The target is an IPExxxVDY family protein from Bacteroidota.

Target sequence: MSKIVLSLEEDYDFVLIGISCHTKDYRLCWELNKILAVDLIRAENLEISKKNIVSSFSFYEFIDDANYIEYYLISNRGNSGYLVPEQKTMDFFLMIKGNISDNHTKNCIAKINSLSLVLTSFNVNPNQLKSKQNLLF

Starting nanobody (VHH), numbered sequentially along the chain: QLQLVESGGGLVQAGGSMRLSCAASGSIGGWIMGWHRQAPGKQRELVAAIAFEKTYYDDSVKGRFTISRDNTKNTVYLQMNSLKVEDTAVYYCARKLFGSLDFAYWGQGTQVTVSS

Co-folded model of the target and the binder:
């Protein structure tokens, strides 16, 4: 059972954009929806339980079934720790699953960086993260 | 908390087809979802899984079963063709736990009985 889930996870072939932003998740979500022309909507928080401590992270999703692209906005800071502790300067991650070109990714990052509430954003290679299994759901 | 409800099982003759449904109480898009089965006297085993655009099938069902999902209905399907008597089992739907390799949120299951 566990080895089959690992074989499905091996590629980590989604785009991950780290966003440093000193604002509330819902404010960033609204700005991203406008600039990227998407419709991220709040979903149930993501929860991780480690050593009897439950950490909870805000989670927004937009599933574009017509284009086979999925967008997720996930907070990096939770009530009890970080989703990706090795990236503490990132307040949020925008995850994009689907057939997205490098040029589209660069365009997304440029648009996000143009937002006045965003300090910086950049592409993160999920395969190089120690906490990468926290990004599989 | 996420709840999964399986349906679509029943009695079918060998060689027949059947489609199972797994209705979720919340969003399942992007999540790894799995169909499992438990035959009498055996351990529960993963039959098929779907992770976005990737699928897995146990060797015993490859080419006969197809897992799919409809994110607008929060539903996962298992299309079962060319059914064999050995496919007789209770079929369960589950979702992968966030931050874990285990599945959880097991439904009550739906019985599939294949008669010869």
């Amino acid at each position: 059972m566990s080895k089959i889930v690992l074989s499905l996870e091996e590629d980590y072939d989604f785009v991950l954009i780290g966003i440093s932003c000193h604002t509330k998740d819902y404010r960033l979500c609204w700005e991203l929806n406008k600039i990227l022309a998407v419709d991220l909507i709040r979903a149930e928080n993501l929860e991780i339980s480690k050593k009897n401590i439950v950490s909870s992270f805000s989670f927004y999703e937009f599933i574009d079934d017509a284009n086979y692209i999925e967008y997720y906005l996930i907070s990096n800071r939770g009530n009890s720790g970080y989703l990706v502790p090795e990236q503490k300067t990132m307040d949020f991650f925008l995850m994009i699953k689907g057939n997205i070109s490098d040029n589209h990714t660069k365009n997304c990052i440029a648009k996000i960086n143009s937002l006045s509430l965003v300090l910086t954003s950049f592409n993160v290679n999920p395969n190089q993260l120690k906490s990468k299994q926290n990004l599989l759901f | 908390q996420l709840q999964l409800v399986e349906s679509g099982g029943g009695l079918v003759q060998a060689g027949g087809s059947m489609r199972l449904s797994c209705a979720a109480s919340g969003s399942i898009g992007g999540w790894i979802m799995g169909w499992h089965r438990q035959a009498p006297g055996k351990q529960r085993e993963l039959v098929a899984a779907i992770a976005f655009e990737k699928t897995y099938y146990d060797d015993s069902v490859k080419g006969r079963f197809t897992i799919s999902r409809d994110n607008t209905k929060n539903t996962v399907y298992l299309q079962m063709n060319s059914l064999k008597v050995e496919d007789t089992a209770v079929y369960y739907c589950a979702r992968k736990l966030f931050g874990s390799l285990d599945f959880a949120y097991w439904g009550q299951g739906t019985q599939v009985t294949v008669s010869s």

All structures and binding effects here are predictions; none of these binders has been made or assayed.

## Mutant 1: Gly30 and Glu53

Gly30 to Val in CDR1, together with Glu53 to Leu in CDR2, scores below the starting design, which remains the baseline. Val30 lies against target Glu61 and Tyr72, and Leu53 makes fuller contact with target Tyr68. However, the backbone hydrogen bonds from Gly30 to target Tyr72 and Lys97 disappear, as does that from binder Gly29 to Tyr72. The added packing may not repay those bonds, although neither mutation is assessed alone.

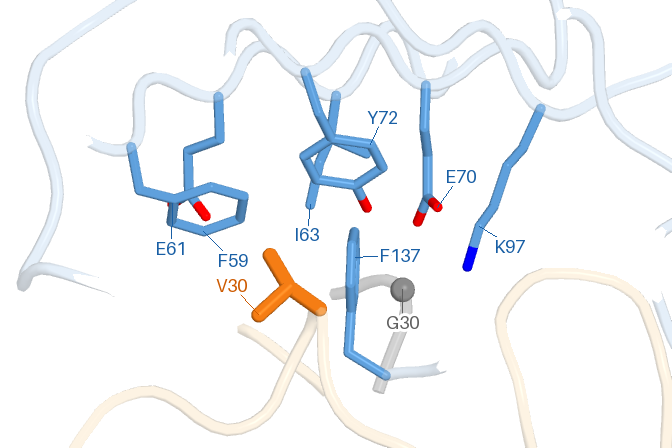
Gly30 to Val, with the old residue in gray, the new in orange and target residues, including Glu61, Tyr72 and Lys97, in blue. Each close-up shows one of several predicted models, with close polar atoms joined by dashes; some don't hold up in repeat predictions, and the text doesn't count them.

## Mutant 2: Leu101

Predicted binding is weaker with Leu101 to Gly in CDR3. The leucine rests against Ser2, Val5 and Leu6 at the target's N-terminus, whereas the mutant cannot be placed reliably. Glycine removes the hydrophobic side chain and may also loosen the loop.

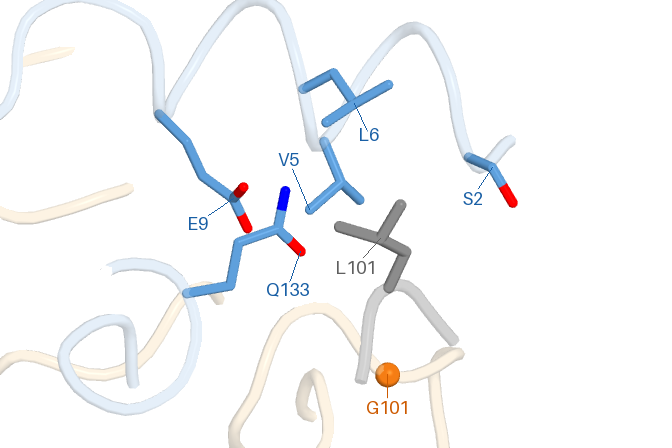
Leu101 to Gly, overlaid on the baseline pose beside target Ser2, Val5 and Leu6.

## Mutant 3: Trp31

Trp31 to Tyr in CDR1 gives a predicted loss. Tryptophan contacts target Leu46 and Phe137, and the smaller, more polar tyrosine ring probably covers this hydrophobic patch less well. The mutant's modelled placement is too uncertain to confirm this.

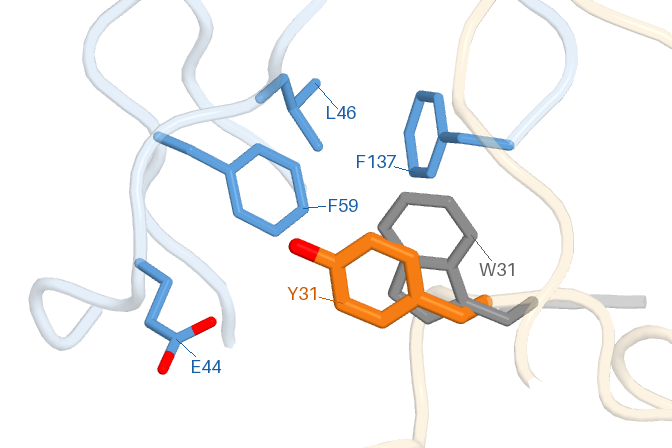
Trp31 to Tyr, with target Glu44, Leu46, Phe59 and Phe137.

## Mutant 4: Phe52

Computed binding goes down sharply with Phe52 to Asp in CDR2. The phenyl ring lies against target Glu70, Lys97 and Gly98, and no dependable complex emerges without it. Aspartate likely both forfeits this packing and brings a repelling charge near Glu70.

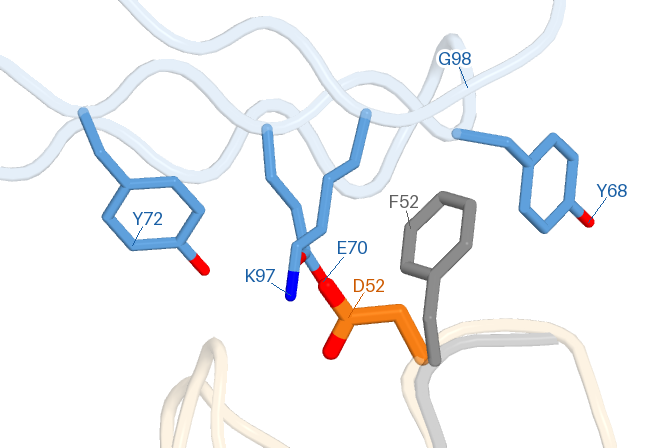
Phe52 to Asp, overlaid on the baseline pose near target Glu70, Lys97 and Gly98.

## Mutant 5: Tyr56 and Phe98

Combining Tyr56 to Asn in CDR2 with Phe98 to Pro in CDR3 gives a large predicted gain, and both enter the baseline. Asn56 keeps the tyrosine's contacts with target Ile4 and Leu8 and adds a hydrogen bond to the Ile4 backbone. Pro98 retains target Leu46, Ile48 and Phe137 but gives up Leu83 and Asn134.

Elsewhere, binder Ile32 and Ala51 reach target Tyr12, binder Arg95 forms a salt bridge with target Glu44, and binder Lys54 loses one with target Asp11. The new hydrogen bond and a proline-stiffened loop could each help, but their contributions cannot be separated.

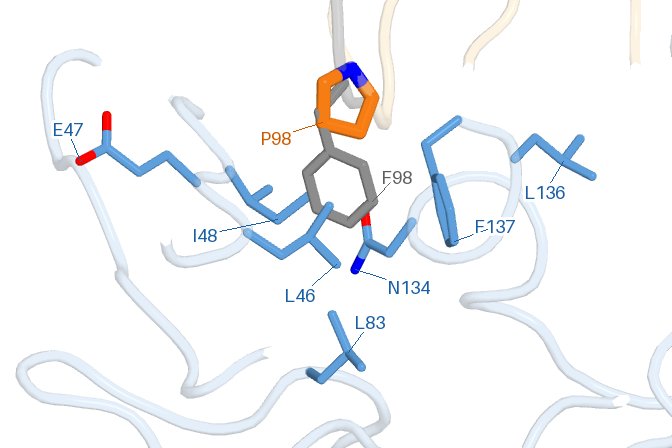
Phe98 to Pro, with target Leu46, Ile48, Leu83, Asn134 and Phe137.

## Mutant 6: Ala51 and Gly99

Ala51 to Tyr in CDR2 plus Gly99 to Arg in CDR3 scores far below the baseline. Ala51 sits against target Leu8 and Tyr12, while Gly99 shares a backbone hydrogen bond with target Gln133. The mutant has no reliable binding geometry. Either bulky replacement could crowd a closely fitted site.

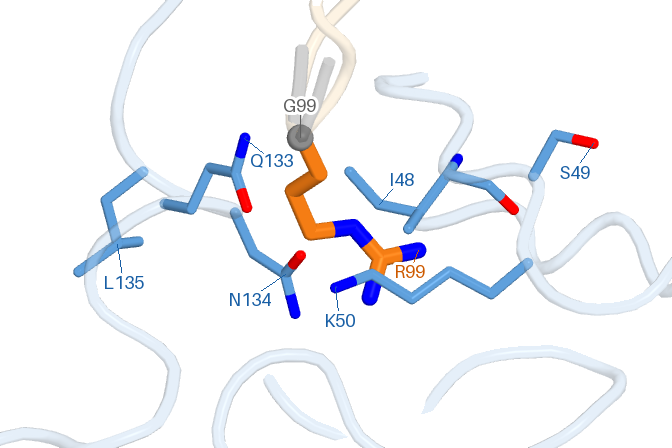
Gly99 to Arg, overlaid on the baseline pose near target Ile48, Lys50 and Gln133.

## Mutant 7: Pro98

With Pro98 to Tyr in CDR3, predicted binding is much weaker. Proline contacts target Leu46, Ile48 and Phe137, while the tyrosine mutant's contacts are uncertain. Since the earlier phenylalanine also belongs to a lower-scoring design, this site plausibly prefers a compact, rigid residue to an aromatic one.

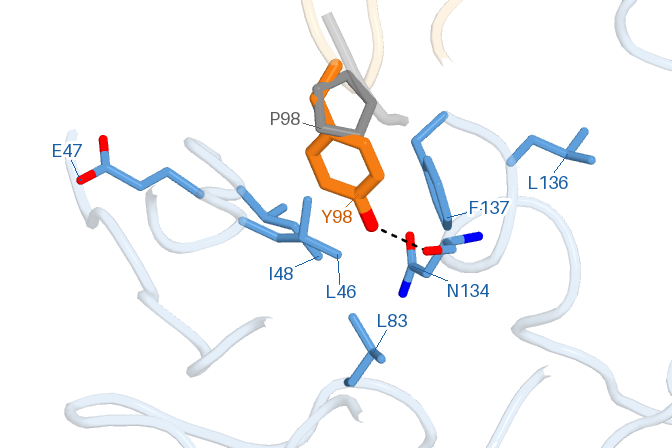
Pro98 to Tyr, with target Leu46, Ile48 and Phe137.

## Mutant 8: Lys96

Lys96 to Ala in CDR3 scores above the baseline and is carried forward. Lysine touches target Val5, forms a salt bridge with Glu9 and hydrogen-bonds to the Leu136 backbone; alanine makes no persistent contact. Binder Gly99 now bonds to that backbone instead, and binder Lys54 pairs with target Asp11 and Asp13, although packing against target Tyr12 and Ile48 is lost. The small side chain may let neighboring residues settle more favorably.

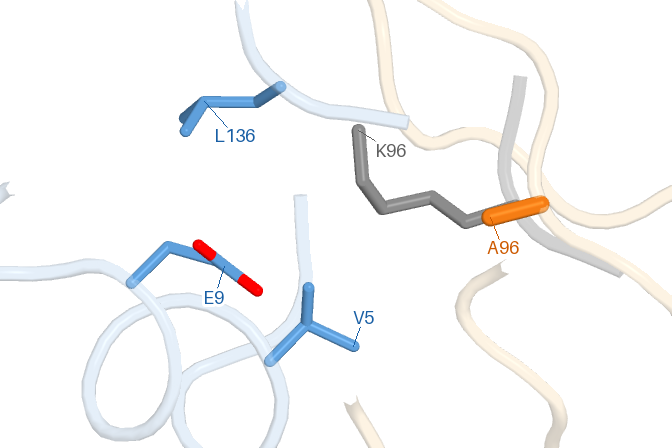
Lys96 to Ala, with target Val5, Glu9 and Leu136.

## Mutant 9: Lys54

Computed binding goes up with Lys54 to Arg in CDR2, making this mutant the baseline. Lysine contacts target Leu8 and pairs with Asp11 and Asp13, whereas arginine forms salt bridges with target Glu9 and Glu70. Binder framework Arg69 also gains one with target Asp65. The broad guanidinium group may span the glutamates well enough to offset the nearby positive charge of target Lys97 and some lost packing by binder Trp31, Ala51 and Phe52.

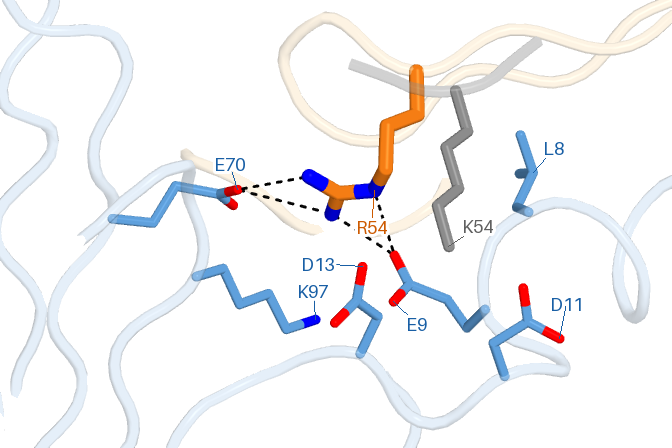
Lys54 to Arg, with target Glu9, Asp11, Asp13, Glu70 and Lys97.

## Mutant 10: Ser27

Ser27 to Asn in CDR1 leaves predicted binding essentially unchanged and is not retained. Serine only grazes target Glu61, while asparagine hydrogen-bonds to it. Binder Asn56 meanwhile loses contact with target Leu8, so the two effects may cancel.

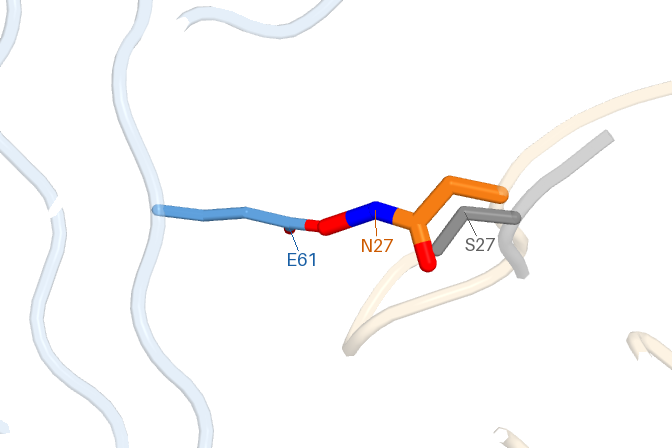
Ser27 to Asn, with target Glu61.

## Mutant 11: Arg54

Arg54 to Pro in CDR2 produces a predicted loss. Proline touches target Asp11 but cannot replace the salt bridges to Glu9 and Glu70. Binder Asn56 also loses its hydrogen bond to target Ile4 and its contact with Leu8. These losses apparently outweigh new packing by binder Trp31, Ile32 and Phe52.

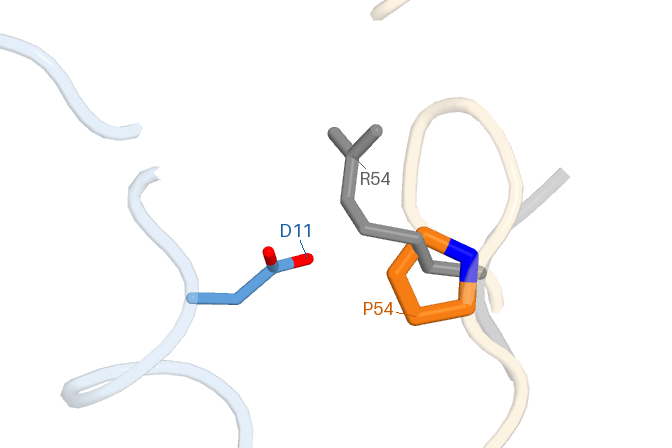
Arg54 to Pro near target Asp11, with the baseline binder overlaid on the mutant's pose.

## Mutant 12: Ile50

Ile50 to Phe in CDR2 scores far below the baseline. Isoleucine makes only marginal contact with target Leu8, and phenylalanine finds no lasting partner. The binder shifts, with its framework Leu46 moving from target Ile4 to Leu6. Position 50 may therefore shape the binding surface indirectly, with little room for a ring.

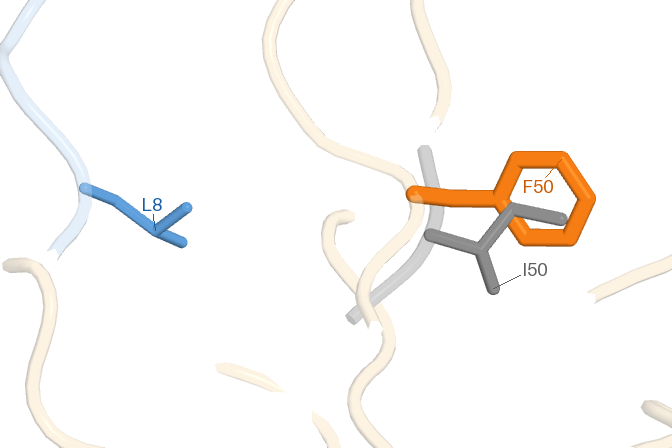
Ile50 to Phe, with target Leu8.

## Mutant 13: Arg54

Predicted binding is much weaker with Arg54 to Met in CDR2. Methionine lies against target Leu8, Asp11 and Tyr12, but the salt bridges to Glu9 and Glu70 vanish, along with that between binder Arg69 and target Asp65. As with proline, packing seems a poor substitute for positive charge in this acidic region. The contacts do not clearly explain why methionine costs more.

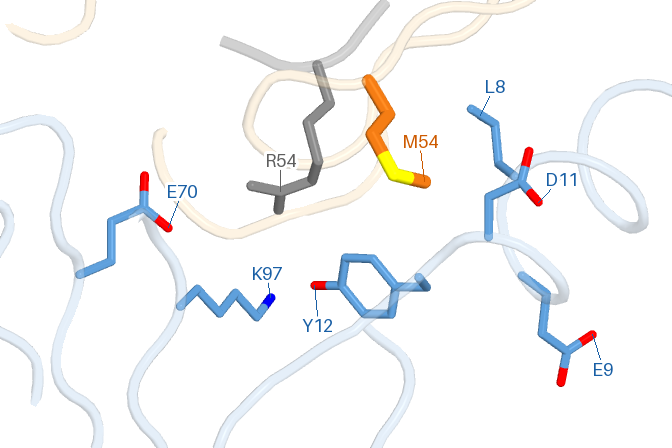
Arg54 to Met, with target Leu8, Glu9, Asp11, Tyr12 and Glu70.

## Mutant 14: Ile32

With Ile32 to Met in CDR1, computed binding goes down. Isoleucine contacts target Val5 and Phe137; methionine reaches Val5, Leu8 and Glu9 and shares a backbone hydrogen bond with Phe137. These contacts do not account for the result. Methionine's flexibility, or the lost salt bridge between binder Arg69 and target Asp65, may contribute.

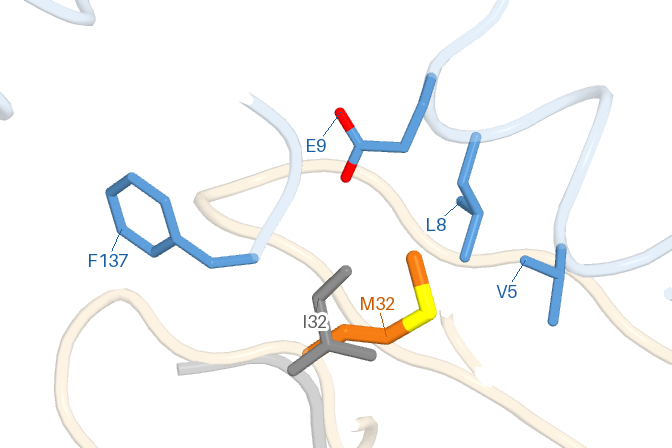
Ile32 to Met, with target Val5, Leu8, Glu9 and Phe137.

## Mutant 15: Phe103

Phe103 to Val in CDR3 brings a large predicted loss. Phenylalanine rests on target Val5, whereas valine engages Ile4 through packing and a backbone hydrogen bond. The binder moves, separating its Ile32 from target Val5, its Leu46 from target Ile4 and its Arg54 from target Glu9. The larger ring probably keeps the target's N-terminal helix aligned with these residues.

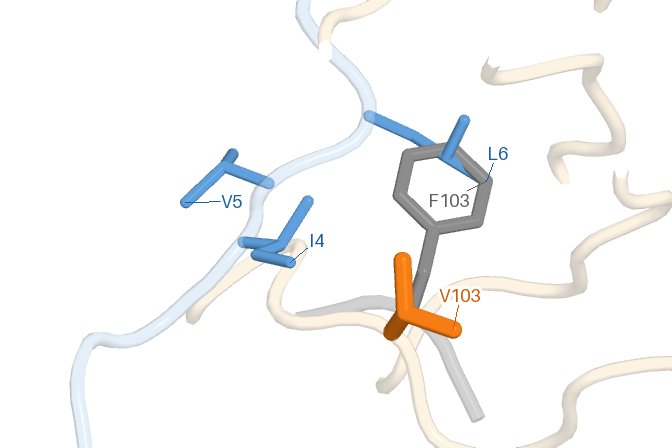
Phe103 to Val, with target Ile4, Val5 and Leu6.

## Mutant 16: Phe52

Phe52 to Lys in CDR2 scores far below the baseline. In this background the ring contacts target Ile63, Asp65, Tyr68 and Glu70, and the lysine mutant yields no trustworthy placement. Both charges tried here give large predicted losses, suggesting that the site needs a broad nonpolar side chain despite its acidic neighbors.

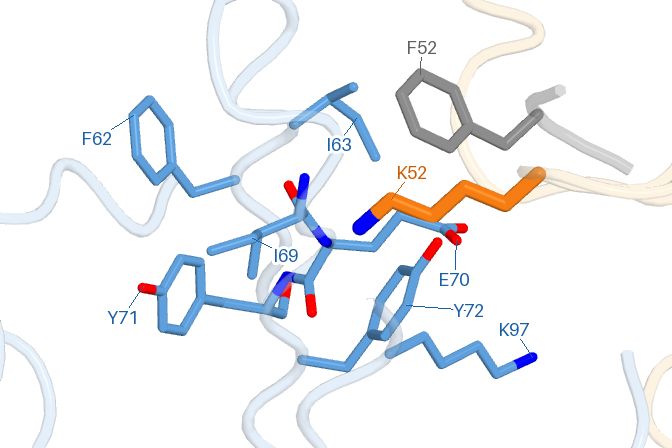
Phe52 to Lys, overlaid on the baseline pose near target Ile63, Glu70 and Lys97.

## Best design and target preferences

Mutant 9 is the best design overall and scores far above the start. It carries Lys54 to Arg, Tyr56 to Asn, Lys96 to Ala and Phe98 to Pro, and its interface is predicted with confidence.

Final sequence: QLQLVESGGGLVQAGGSMRLSCAASGSIGGWIMGWHRQAPGKQRELVAAIAFERTNYDDSVKGRFTISRDNTKNTVYLQMNSLKVEDTAVYYCARALPGSLDFAYWGQGTQVTVSS

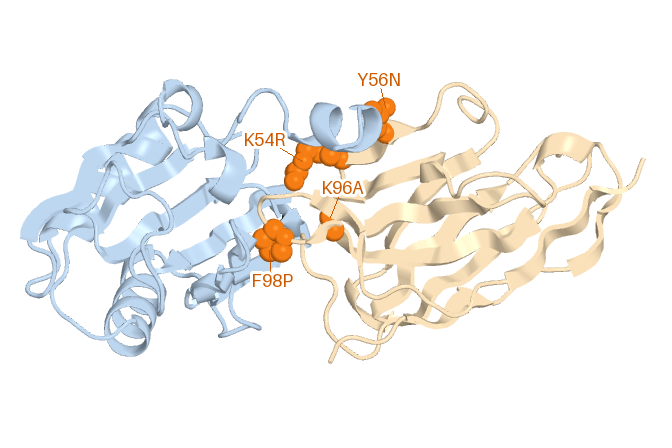
The final complex, with the target in pale blue, the binder in pale orange and side chains that differ from the start as orange spheres.

The predictions favor a binder that covers three target surfaces with well-fitted hydrophobic side chains. At the N-terminal helix, binder Ile32, Leu101 and Phe103 gather around target Val5. At target Phe137, they favor the large ring of binder Trp31 and the compact Pro98. Against target Ile63 and Tyr68, they favor the uncharged aromatic Phe52.

Among polar contacts, the best-supported preference is arginine at binder position 54, paired with target Glu9 and Glu70. Binder Asn56 hydrogen-bonds to target Ile4 and Ser7, though its benefit is not isolated. Binder Arg69 and Arg95 pair with target Asp65 and Glu44, respectively, and the Gly99 backbone bonds to target Gln133 and Leu136. Alanine is preferred to lysine at binder position 96.

The predictions disfavor a charge at binder position 52, a neutral residue at 54, smaller side chains at 31, 101 or 103, methionine at 32, aromatic rings at 50 or 98, and enlarging 51 and 99 together. Added contacts alone are a poor guide, since several mutants gain them while losing others and score no higher.